Changes to a nanobody against a bacterial glutathione peroxidase

The target is glutathione peroxidase from Bdellovibrionota.

Target sequence: MKYFLTLLLLSFNLHANSFFDGIELKSARGKDLKISKGPVLVVNIATRCGYTPQLDELEKLSQTYAKKGLTVIGIPSNDFGGQTPESDEDVAKFCKLNYGVSFPITKKTIVSGSEKVELYKKLIKSSKETQDIQWNFEKFLISSDGSVVQRFSSTIKPESKEIKAAIDKLLP

Starting nanobody, numbered sequentially rather than by an antibody scheme: EVQLQASGGGLVQAGGSLRLSCAASRSISNALFSGWYRQAPGKQRELVASISRDGSAYYPDSVKGRFAISRDNAENTVYLQMNSLKPEDTAVYYCNTGYKTPGQFWGQGTQVTVSS

All structures and binding effects described here were computed, and none has been tested at the bench.

1. L32→F put an aromatic ring in the nanobody's CDR1, where leucine rested against target F94, N98 and Y99. The variant was predicted to bind far worse than the starting design, which remained the running best. It had no reliable placement on the target, so its contacts were unknown, but the ring may have been too bulky for the space.

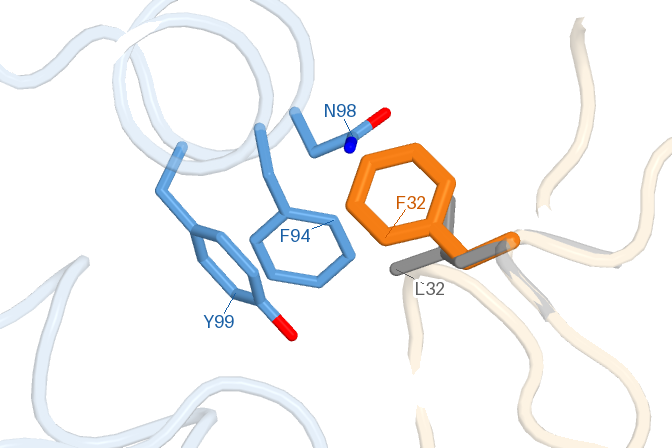
L32→F overlaid on the earlier pose, with the old side chain in gray, the new one in orange, and target F94, N98 and Y99 in blue. These views use one predicted model apiece and draw its polar contacts as dashes; some don't hold up in repeat predictions, and the text doesn't count them.

2. L32→D replaced the same leucine, beside target F94, N98 and Y99, with a short acidic residue. The calculation strongly disfavored it against the running best and found no convincing binding mode. Burying a charge against this largely aromatic patch would probably be costly. Together, the two changes suggested that the position needed a nonpolar side chain of moderate size.

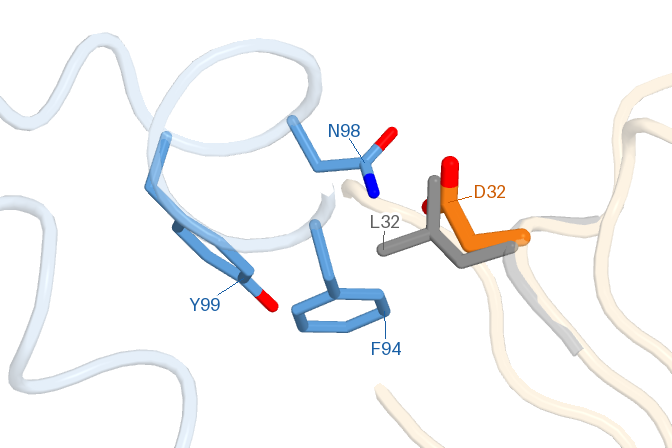
L32→D overlaid on the earlier pose, near target F94, N98 and Y99.

3. Y58→V shortened a CDR2 residue that lay against target P85 and E86 and hydrogen-bonded to D90. This was a much poorer predicted binder, so tyrosine stayed. No dependable complex emerged. Valine cannot form that side-chain hydrogen bond, and it was probably also too short to cover the surface around P85.

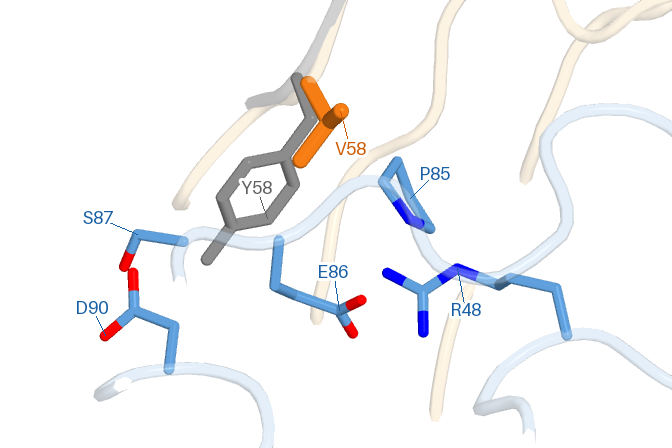
Y58→V on the earlier pose, with target R48, P85, E86, S87 and D90.

4. S50→D added a negative charge in CDR2, where serine hydrogen-bonded to target R48. The variant was expected to be a stronger binder and became the running best. Aspartate formed a salt bridge with R48 and sat against both R48 and P85, while binder L32 lost contact with target Y99. Pairing a carboxylate with arginine's positive guanidinium group likely outweighed that loss.

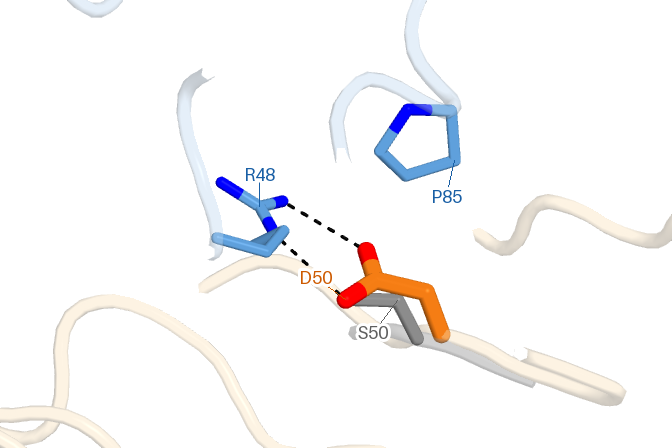
S50→D beside target R48 and P85.

5. Q104→M, made with D50 in place, replaced a CDR3 glutamine that hydrogen-bonded to the backbone of target R48 and C49. The calculation favored it, and it too was carried forward. Methionine gave up the hydrogen bonding and nestled against the same target residues. Its flexible, nonpolar chain may have fitted this loop while costing less to pull out of water than an amide.

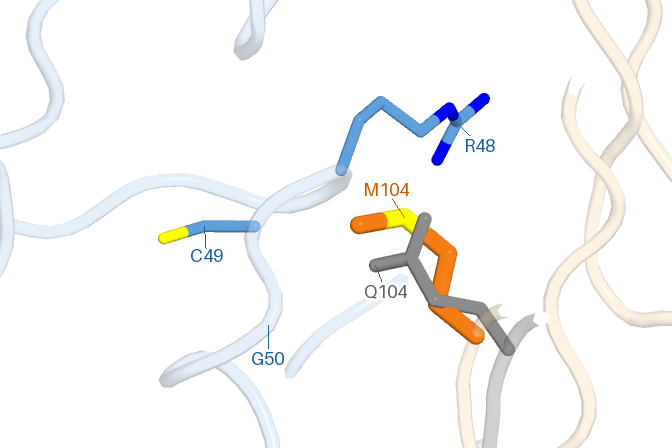
Q104→M beside target R48, C49 and G50.

6. F33→Y in CDR1 came together with Y58→K in CDR2. The phenylalanine touched target R48, while the old tyrosine met P85 and E86 and hydrogen-bonded to D90. The pair was predicted to bind better, and both changes entered the running best. Y33 still touched R48, and K58 kept only P85. Elsewhere, binder M104 traded contact with target R48 for G50, and binder K100 lost its hydrogen bond to the target N98 backbone. These contacts did not explain the gain, and neither change could be credited alone. The D90 bond was apparently dispensable here, and lysine's long chain may have reached P85 where valine could not.

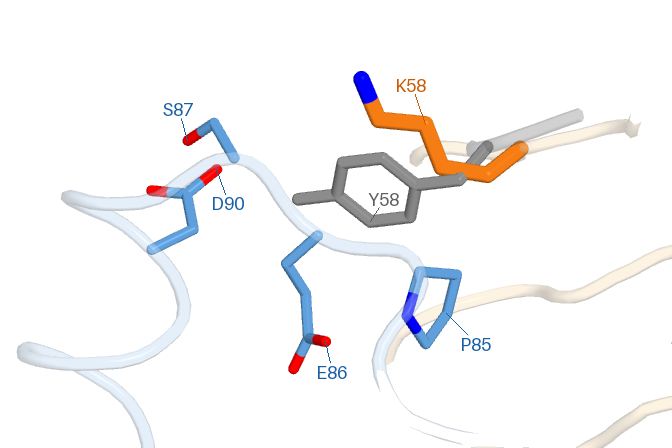
Y58→K with target P85, E86, S87 and D90.

7. Y33→S removed the CDR1 ring that lay against target R48, while retaining a hydroxyl group. The variant was expected to be a far weaker binder than the running best and was dropped. It could not be placed with confidence. Aromatic rings often lie flat against arginine, and serine probably offered too little surface to substitute.

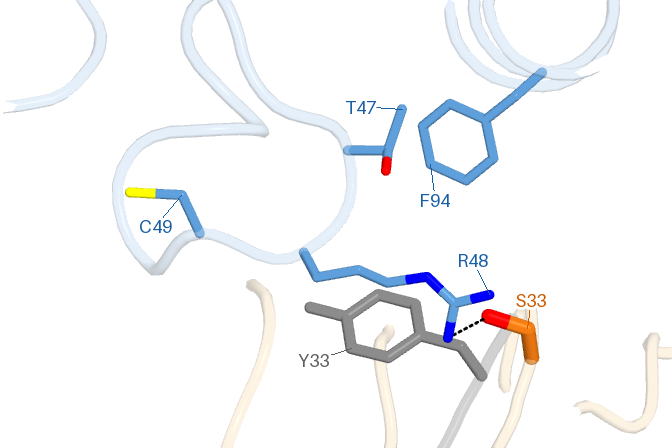
Y33→S among target T47, R48, C49 and F94.

8. D50→S restored the original CDR2 serine in place of the aspartate that formed a salt bridge with target R48 and touched P85. Predicted binding was much worse, so D50 stayed. The model gave no trustworthy pose, even though the starting design had bound with serine in its modeled complex. The interface may have come to depend more on the charge pair after the intervening changes.

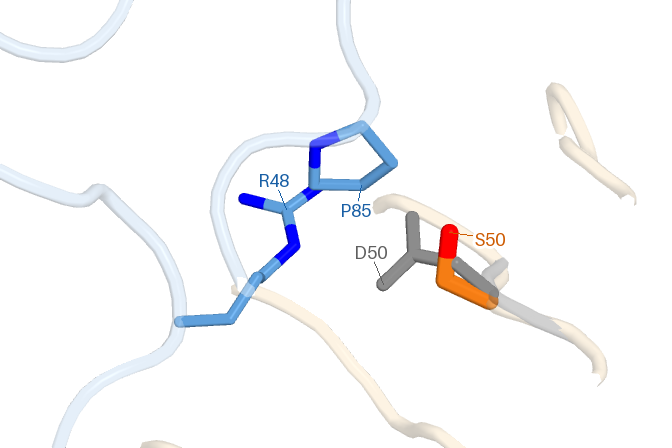
D50→S overlaid on the earlier pose, with target R48 and P85.

9. Y33→D and K58→Q changed the CDR1 residue touching target R48 and the CDR2 residue touching P85. The calculation heavily disfavored the combination, leaving the running best unchanged. The nanobody adopted a different pose, with D33 hydrogen-bonded to target Q83 and the G50 backbone, and Q58 against target W135. Losing the ring may have undermined the original arrangement, although the contribution of K58→Q was unknown.

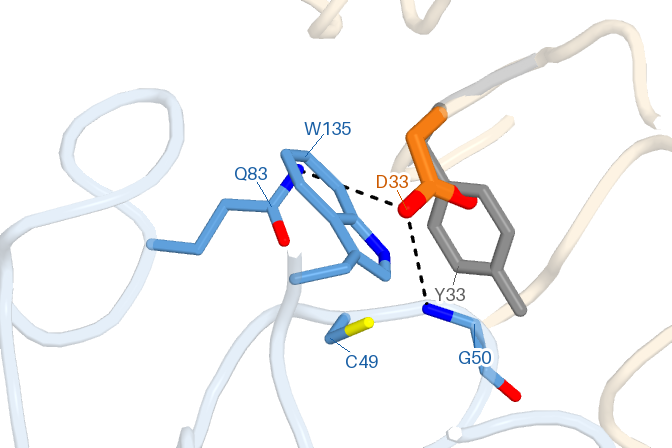
Y33→D with the earlier binder overlaid on the variant's pose, near target C49, G50, Q83 and W135.

10. N96→W and K100→Q were both in CDR3. The asparagine only grazed target R48, whereas the lysine formed a salt bridge with target D56 and lay along N98 and Y99. The result was a far poorer predicted binder, and neither change was kept. With no credible complex to inspect, crowding by tryptophan and loss of the charge pair were both plausible causes.

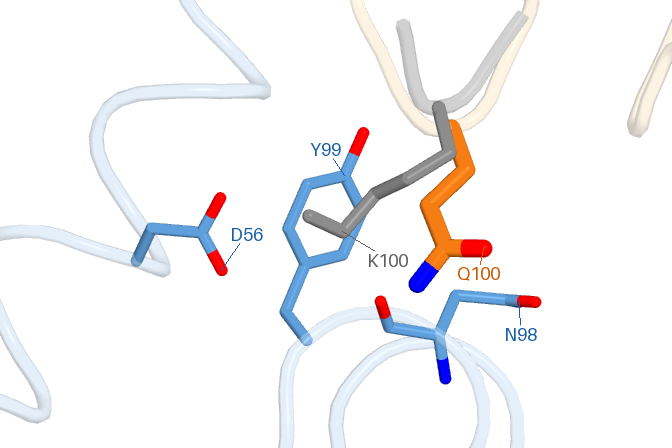
K100→Q on the earlier pose, with target D56, N98 and Y99.

11. S52→L replaced a CDR2 serine hydrogen-bonded to target R48, and K100→R replaced the CDR3 lysine that paired with target D56 and touched N98 and Y99. The variant was predicted to bind much worse and was set aside. L52 made only glancing contact with R48. R100 kept the salt bridge and the Y99 contact and hydrogen-bonded to the N98 backbone, while binder K58 gained contact with target E86. Because arginine largely preserved lysine's role, losing the serine's hydrogen bond seemed the likelier cause, though neither change was tried alone.

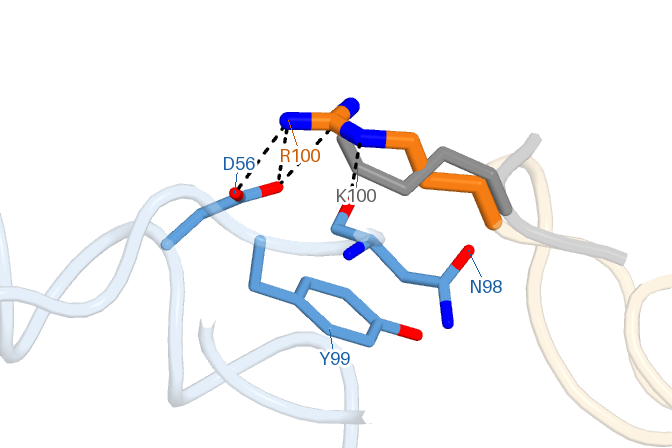
K100→R beside target D56, N98 and Y99.

12. D50→R and K58→S altered CDR2, reversing the charge that paired with target R48 and shortening the lysine. Both old residues also touched target P85. This variant was strongly disfavored relative to the running best, which stood. The nanobody sat differently, with R50 forming salt bridges to target D56 and E57 and S58 making no consistent contact. Repulsion from R48 may have driven the new arginine toward this acidic patch, a reminder that new salt bridges need not mean a better interface.

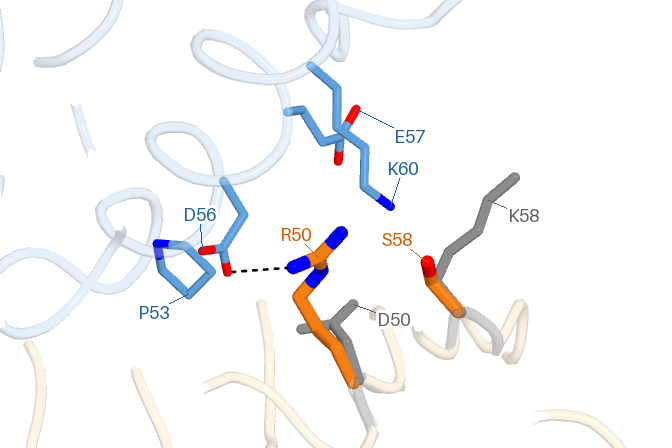
D50→R and K58→S with the earlier binder overlaid on the variant's pose, near target P53, D56, E57 and K60.

13. Y33→Q replaced the CDR1 ring against target R48, and K100→P replaced the CDR3 lysine that engaged target D56, N98 and Y99. The variant was expected to be a much weaker binder and was not retained. Its position on the target was unresolved. The missing ring, the missing positive charge or proline's restriction of the loop backbone could each have contributed.

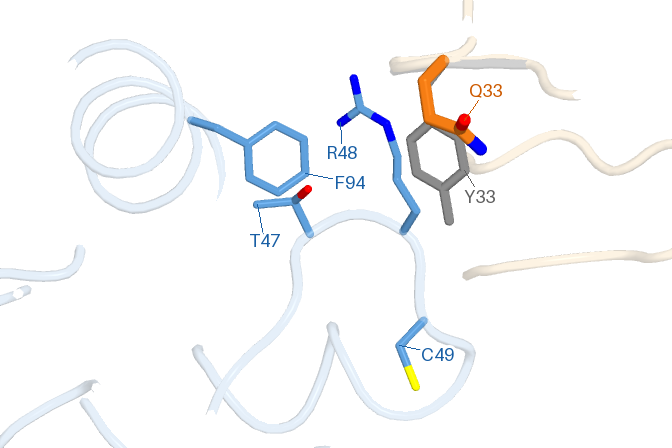
Y33→Q on the earlier pose, with target T47, R48, C49 and F94.

14. Y33→D, this time alone, put an acid where the CDR1 tyrosine met target R48. It was predicted to bind far worse, so Y33 remained. No well-defined pose was found. Although aspartate had helped beside the same arginine at binder position 50, this result and the serine variant suggested that position 33 needed a ring's broad surface more than a complementary charge.

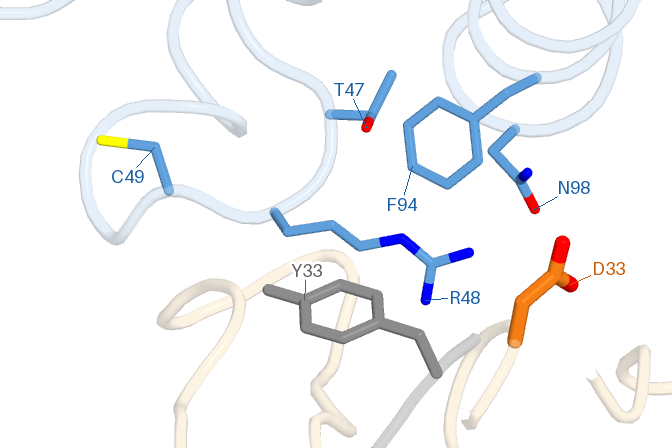
Y33→D among target T47, R48, C49, F94 and N98.

15. Y99→G removed the side chain from the binder's own Y99 in CDR3, which only brushed the target residue that is also numbered Y99. This was a much poorer predicted binder, and the running best held. The variant lacked a reliable pose, which so light a contact did not explain. The tyrosine may have supported the shape of CDR3, or glycine may have made the loop too flexible to position neighboring K100.

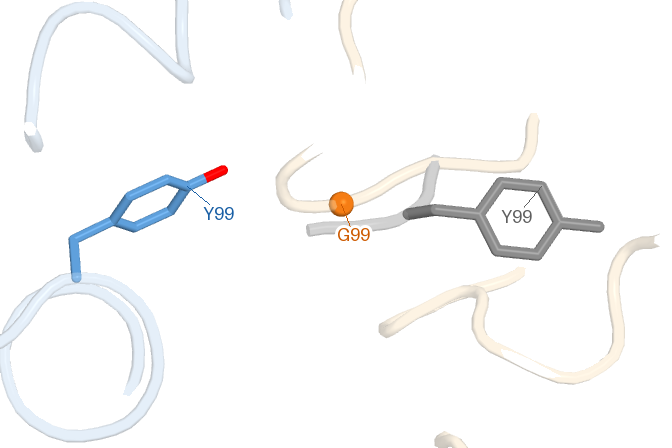
The binder's Y99→G beside target Y99.

The best design overall was variant 6, carrying F33→Y, S50→D, Y58→K and Q104→M. It was predicted to bind far better than the starting nanobody, and its interface was modeled with confidence.

Final sequence: EVQLQASGGGLVQAGGSLRLSCAASRSISNALYSGWYRQAPGKQRELVADISRDGSAKYPDSVKGRFAISRDNAENTVYLQMNSLKPEDTAVYYCNTGYKTPGMFWGQGTQVTVSS

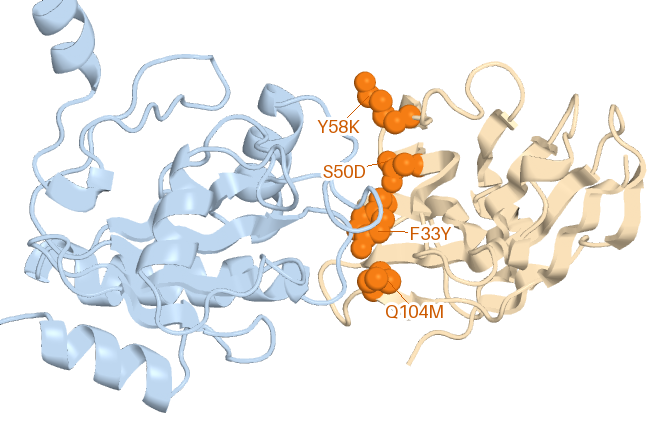
The final complex, with the target in pale blue, the binder in pale orange and the side chains that differ from the start as orange spheres.

The predictions favor a binder that surrounds target R48 with complementary side chains: aspartate at position 50 for a salt bridge, an aromatic ring at 33 for surface contact, and probably a small hydrogen-bonding residue such as serine at 52. Next to these, they favor methionine at 104 against target C49 and G50. On the target's helices, they favor leucine at binder position 32 against F94 and N98. A positive residue at 100 appears to suit target D56, although that position was never changed alone.

Along the target loop from G81 to P85, binder position 58 seems to need enough length to reach P85, as lysine and tyrosine had. The binder's framework also meets this loop, with Y37 against Q83 and with L47 against G82 and P85 and sharing a backbone hydrogen bond with G81; neither framework residue was varied.

The predictions argue against phenylalanine or aspartate at 32, small or acidic residues at 33, losing the acid at 50, valine at 58 and glycine at the binder's position 99. Arginine at 50, leucine at 52, tryptophan at 96 and the replacements at 100 were disfavored only in pairs, so their individual effects remain uncertain.